# A nanobody against a Ferrovum ribonuclease P protein

The target is the ribonuclease P protein component from unclassified Ferrovum: MANEKSFVGCDFNAVLARRCGKRGKLFRLFALPNGLDYGRFGQTVAKKICPKAVSRNYMKRVTRQLFRKHASDLMGLDVVLMHQTPFTSFTYNDVALEFEYLVKAIQSCRDLSSI

The starting nanobody, numbered sequentially like the target, is: EVQLQASGGGLVQAGGSLRLSCAASGRTSSISVMAWFRQAPGKEREFVTAILLSDGSTSYTDSVKGRFTISRDNAKNTVYLEMNSLKPEDTAVYYCATLEQFVPFEVSDSDDYDYWGQGTQVTVSS

Backbone model:
């Protein structure tokens, strides 16, 4: 049952099925409480959104760094980030601001009544 | 500032066994995942296995399932890789790596790992 490249209990589909999240210009974040004392993070970037692997890897590194920067705010959440719009180093400040906004917005997903 | 020391490599005949160790030191309290990657000459570094330190959950690449076992000793901040039924294809430098503060859903992406050991050579002769 467990994915060979994931741990048991980590499931993108379970987070997405909850439909608790927030969409920005660059990202969609979804979150599900996990009952743990740490956060879990997954992300996707479709080839149709960003065809070049170098660019996809850059975007993934940036969002991983942003997740780590906000780790205390994301403790206890399973979070899935879906990339919607490519970005480069020239737009980093906008990326960081949207990420921070979305992290604050998904805090409501900790509340069982949020949907 | 985490330092990783991998050891236990060597030369072994096909069908043999080795046990690798990876000891973490420094600021280790935030380590969430420890993993082994390997790199054969002329090939890209590839994921082998990972363990979640909080609950001992594991993940393995298909080519090592049933032959390799990762385990942990949290008191010593050390993970072990028991390698059995070794094949010439397992010949590589084995690297341990750690990830802090969060747990990725997919543990096989080397870009997610924060700290890396210098590696230990495993050579399997036919």
């Amino acid at each position: 049952m467990a994915n060979e490249k994931s741990f048991v209990g980590c499931d993108f589909n379970a987070v997405l099925a909850r439909r608790c999240g927030k969409r920005g210009k660059l990202f969609r974040l979804f979150a599900l409480p996990n009952g743990l004392d740490y956060g879990r993070f997954g992300q996707t970037v479709a080839k149709k959104i960003c065809p070049k692997a170098v660019s996809r890897n850059y975007m993934k590194r940036v969002t991983r760094q942003l997740f780590r920067k906000h780790a205390s705010d994301l403790m206890g959440l399973d979070v899935v980030l879906m990339h919607q719009t490519p970005f480069t180093s020239f737009t980093y400040n906008d990326v960081a601001l949207e990420f921070e906004y979305l992290v604050k917005a998904i805090q409501s997903c900790r509340d069982l009544s949020s949907i | 500032e985490v330092q990783l020391q991998a050891s236990g490599g060597g030369l072994v005949q096909a069908g043999g066994s080795l046990r690798l160790s990876c000891a973490a030191s420094g600021r280790t309290s935030s380590i969430s995942v420890m993993a082994w990657f390997r790199q054969a000459p002329g090939k890209e570094r590839e994921f082998v296995t990972a363990i979640l330190l909080s609950d001992g959950s594991t993940s393995y690449t298909d080519s090592v399932k049933g032959r390799f076992t990762i385990s942990r000793d949290n008191a010593k901040n050390t993970v072990y890789l028991e390698m059995n039924s070794l094949k010439p294809e397992d010949t590589a430098v084995y690297y341990c790596a750690t990830l802090e503060q969060f747990v990725p859903f997919e543990v096989s992406d080397s870009d997610d790992y924060d700290y890396w050991g210098q590696g230990t050579q495993v050579t399997v002769s036919s």

All structures and binding effects described here are computed predictions, not measurements.

## The aromatic patch at target F7 and Y38

Round 1 makes V103→Y in the binder's CDR3, and predicted affinity is lower. The valine lies against target F7, Y38 and R40, while its backbone hydrogen-bonds to the target strand at G39 and F41. The variant has no reliable pose, but tyrosine may be too bulky where the backbones run so close. The starting sequence remains the working design.

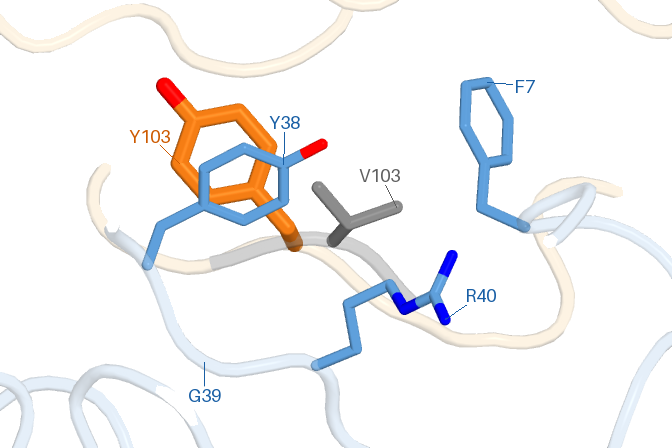
V103→Y, with the old side chain gray, the new one orange, and target F7, Y38, G39 and R40 blue. The close-ups each come from a single predicted structure, whose polar contacts are dashed; only those that persist from model to model count as bonds in the text.

Round 2 pairs L52→F in CDR2 with V103→I and is predicted to weaken binding. Both original residues touch target F7 and Y38, so enlarging them could crowd a shared surface. The new contacts are uncertain, neither mutation can be blamed alone, and both are dropped.

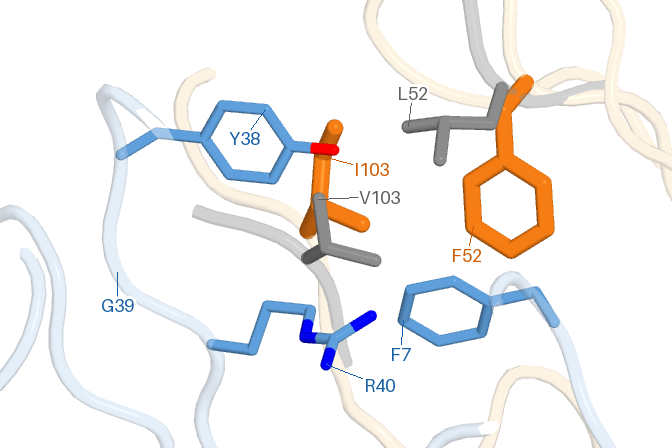
L52→F and V103→I beside target F7, Y38, G39 and R40.

With L52→K alone in round 3, computed binding goes down. Leucine offers a branched, nonpolar surface to the rings of target F7 and Y38. Lysine cannot be placed with confidence, though partly burying its charge there would plausibly be costly. Leucine stays.

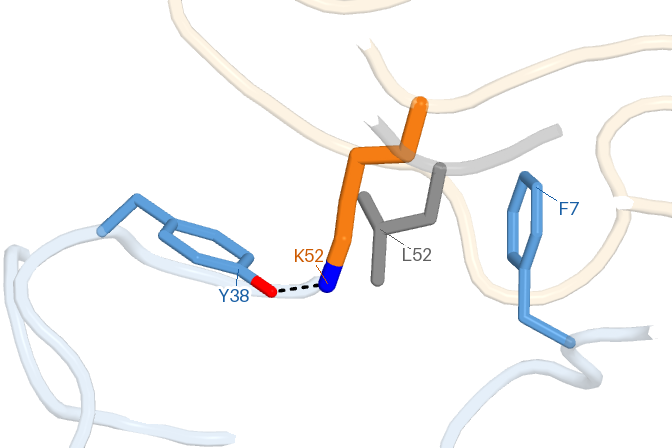
L52→K next to target F7 and Y38.

Round 4 combines S57→L in CDR2 with V103→Q, and the result is expected to be a weaker binder. Serine and valine both rest against target F7. Extra bulk at 57 or a polar amide at 103 could disturb that fit, but no dependable structure separates these possibilities. Neither is kept.

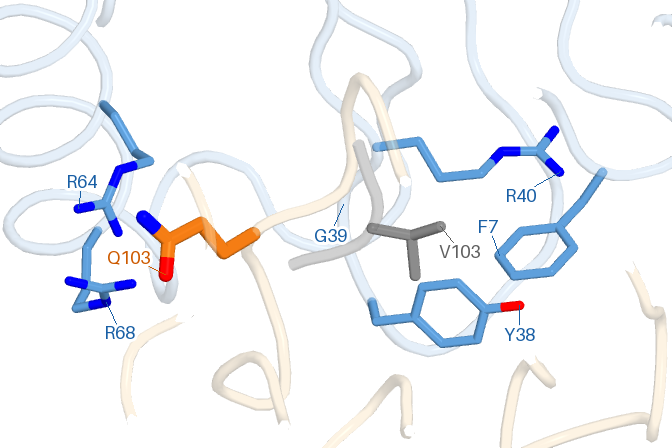
V103→Q laid onto the earlier pose, with target F7, Y38, G39 and R40.

## CDR3 between the target's N-terminus and helix

Round 5 introduces E106→H and D111→L, both in CDR3, which together are predicted to strengthen binding. The glutamate only grazes target K5, whereas histidine settles against target E4 and F12. Leucine keeps the backbone hydrogen bond from position 111 to target R64 and adds packing against N57 on the same helix.

The binder's framework also shifts its contacts: F47 meets target K5, and D62 trades an unfavorable approach to target E4 for a salt bridge with K5. These gains apparently outweigh a lost hydrogen bond from binder S59 to the target E4 backbone and the new proximity of binder K65 to the like-charged target K5. Both mutations enter the working design.

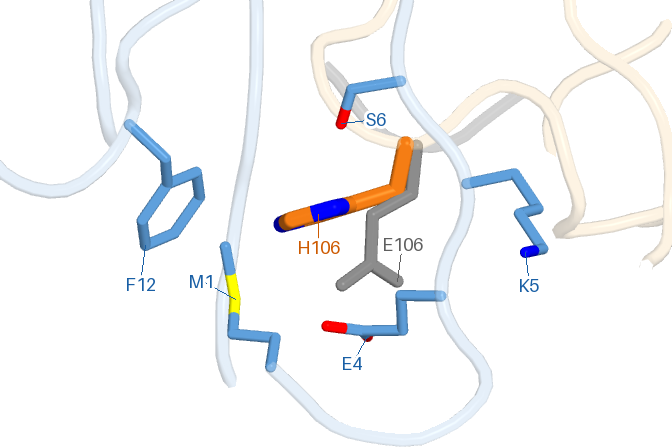
E106→H among target E4, K5, S6 and F12.

## Around target F7 and the F41 strand

In round 6, V33→G in CDR1 is predicted to destabilize the complex greatly. Valine is part of the cluster surrounding target F7. The variant's pose is unresolved, but glycine presumably leaves a gap beside the ring and loosens the backbone. Valine is retained.

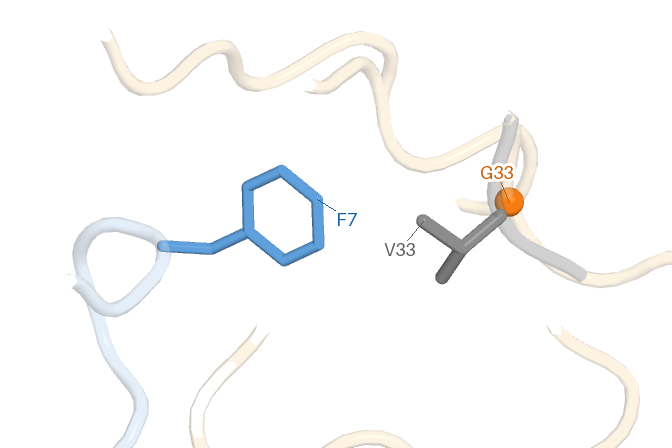
V33→G laid onto the earlier pose, beside target F7.

Round 7 brings I51→H in CDR2 and F102→L in CDR3, and predicted affinity is far lower. The isoleucine scarcely reaches target F7, while the phenylalanine nestles among target F41, F67 and R68, between strand and helix. Leucine may fill that space poorly, or histidine may unsettle the binder's own fold. No trustworthy pose decides the matter, and both are discarded.

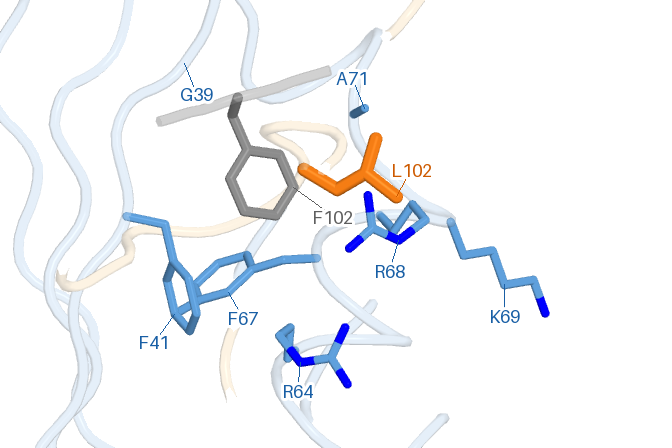
F102→L laid onto the earlier pose, near target F41, R64, F67 and R68.

Round 8 tests V103→M with S108→T in CDR3, and computed binding goes down sharply. Serine touches target K5 and hydrogen-bonds to its backbone. Threonine's added methyl could hinder that bond, and methionine may be too long for the space beside target Y38 and R40. With the new geometry unknown, these remain guesses, and the working design is unchanged.

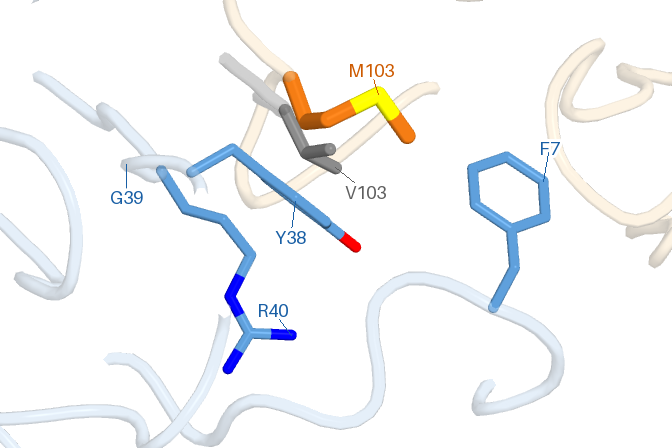
V103→M with target F7, Y38, G39 and R40.

The CDR3 mutation E100→D, in round 9, is predicted to weaken binding severely. It preserves the charge and shortens a side chain that only brushes target R68. The variant yields no credible pose, and the original contacts do not explain so large an effect. Glutamate stays.

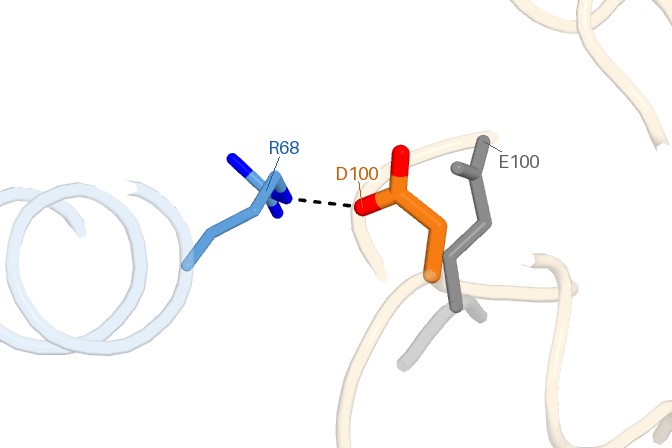
E100→D near target R68.

Round 10 makes F102→Y and F105→N in CDR3, giving what is expected to be a much weaker binder. Binder F105 covers a broad, largely nonpolar site that includes target C10, F12, V15, F41 and V80. A small polar amide probably suits it poorly, although the new hydroxyl at 102 could also interfere near target F67. Neither side chain can be located reliably, and neither is adopted.

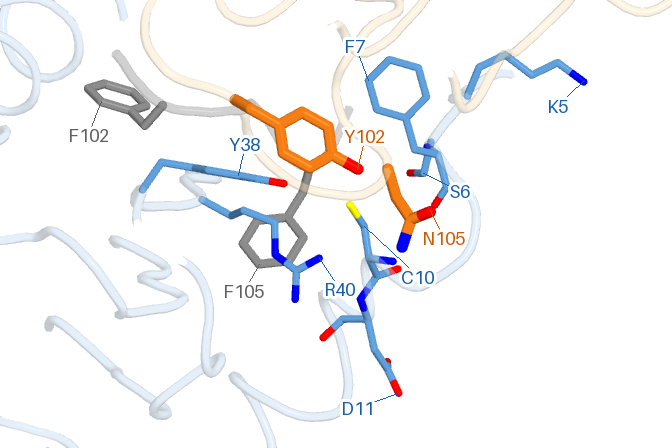
F105→N and F102→Y laid onto the earlier pose, with target F7, C10, Y38 and R40.

## The target's N-terminal backbone

With S108→N in round 11, predicted affinity is higher. Asparagine keeps the hydrogen bond to the backbone of target K5, reaches that of N3, and lies against E4 as well as K5. Nearby, binder H106 gains a hydrogen bond to target E4. The longer amide seems to secure more of this loop than a hydroxyl can, and it joins the working design.

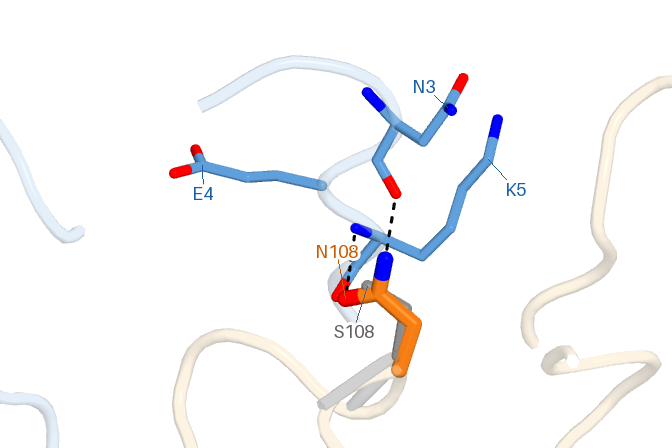
S108→N alongside target N3, E4 and K5.

Round 12 combines N108→K with its neighbor D109→I and is predicted to destabilize the complex markedly. It removes the amide that holds the target backbone and the carboxylate that pairs with target K60, while adding positive charge near target K5. Any of these could matter, since the resulting arrangement is uncertain. Both mutations are set aside.

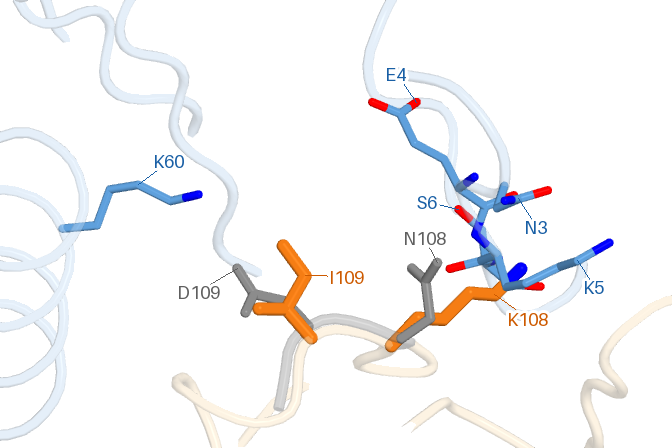
N108→K and D109→I laid onto the earlier pose, with target N3, E4, K5 and K60.

## CDR3 along the strand and its flanks

In round 13, V103→H sends computed binding far down. Histidine still touches target Y38 and R40 and keeps the backbone pairing with F41, but loses F7 and the bond to G39. Binder A50 and S59 also part from target F7, and S59 loses its hydrogen bond to the target S6 backbone. The larger ring seems to disturb the surrounding fit, which a new backbone bond from binder E100 to target R68 does not offset. Valine remains.

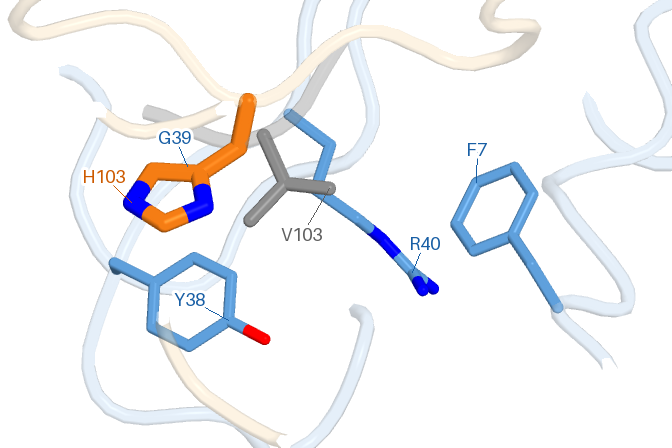
V103→H against target F7, Y38, G39 and R40.

Round 14 makes L99→F and D114→N, at opposite ends of CDR3, and predicted affinity is much lower. Leucine has no persistent contact with the target, while aspartate forms a salt bridge with target R68. Neutralizing that charge may be costly, or phenylalanine may reshape the loop, but there is no firm pose to consult. Neither is carried forward.

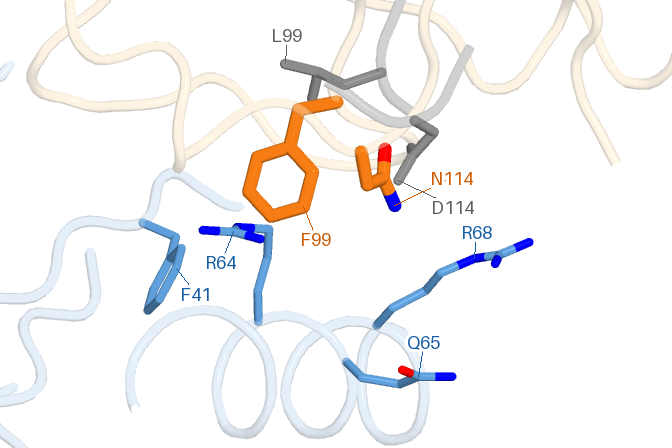
D114→N and L99→F with target F41, R64, Q65 and R68.

Round 15 pairs S59→A in CDR2 with F105→I and is predicted to strengthen binding greatly. Alanine gives up the hydrogen bond to target S6 but stays against F7. Isoleucine retains the backbone bonds to target S6 and F41 and the packing against F12, R40, F41 and D78. It leaves target C10, D11, G42 and V80 and reaches V79.

Elsewhere, binder P104 meets target F7, the backbone of binder E100 bonds to target R68, and binder D112 shifts its packing from target R64 to K60. Binder V103 loses target F7 and G39, so those particular contacts appear dispensable. A compact, strand-favoring isoleucine may let the loop seat better, although its effect cannot be separated from alanine's. Both enter the working design.

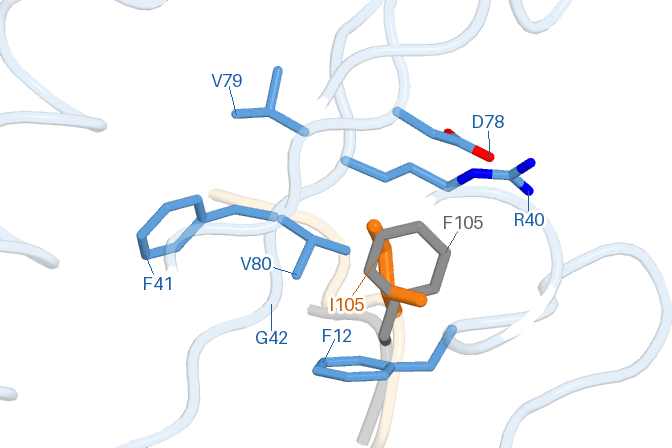
F105→I among target F12, R40, F41, D78, V79 and V80.

In round 16, H106→L with N108→L is expected to give a far weaker binder. Histidine hydrogen-bonds to target E4 and the Q43 backbone, and asparagine to the backbone of target N3 and K5. The leucines' placement is unclear, but their side chains can make none of these bonds, a likely reason for the loss. Both are rejected.

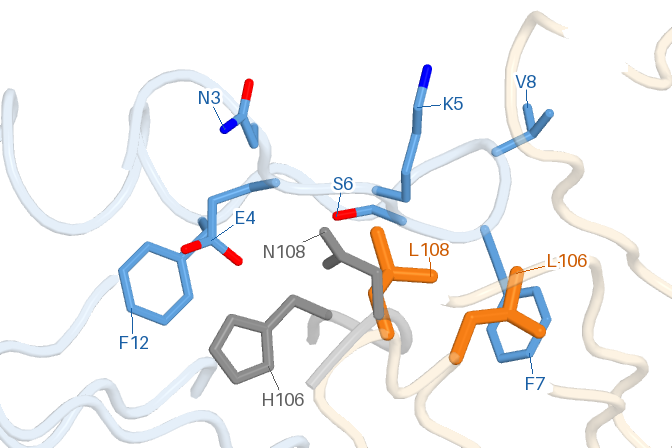
H106→L and N108→L laid onto the earlier pose, with target N3, E4, K5 and F12.

## The whole interface

The best design carries S59→A, F105→I, E106→H, S108→N and D111→L. Its interface is modelled confidently, and its predicted affinity is far higher than the starting nanobody's.

Its sequence is: EVQLQASGGGLVQAGGSLRLSCAASGRTSSISVMAWFRQAPGKEREFVTAILLSDGSTAYTDSVKGRFTISRDNAKNTVYLEMNSLKPEDTAVYYCATLEQFVPIHVNDSLDYDYWGQGTQVTVSS

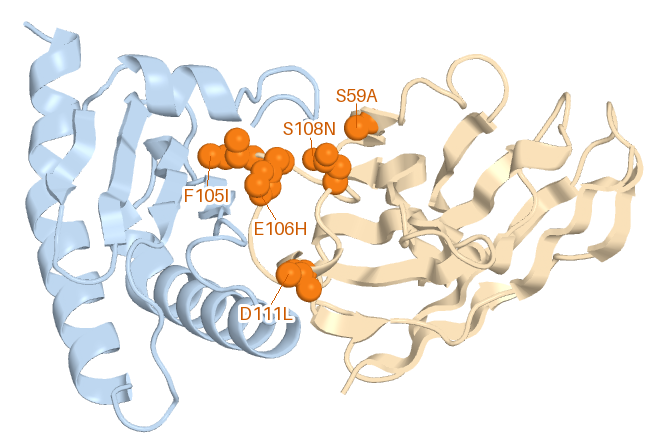
The final complex, with the target pale blue, the binder pale orange, and side chains that differ from the start as orange spheres.

The predictions favor a CDR3 whose backbone pairs with target F41 through positions 103 and 105. They favor valine at 103, a hydrophobic residue such as isoleucine at 105, and retention of phenylalanine at 102. Around target F7, they favor small or aliphatic binder residues: V33, A50, L52, S57 and A59.

At the edges, the favored design offers hydrogen-bonding H106 and N108 to the target's N-terminal loop, and L111 to target N57. Its acidic D109, D112 and D114 face the target helix bearing K60, R64 and R68.

The predictions disfavor enlarging binder V103, removing the side chain at 33, placing lysine at 52 and shortening E100. On the less direct evidence of paired mutations, they also discourage making 105 polar or stripping the hydrogen-bonding and acidic groups from 106, 108, 109 and 114.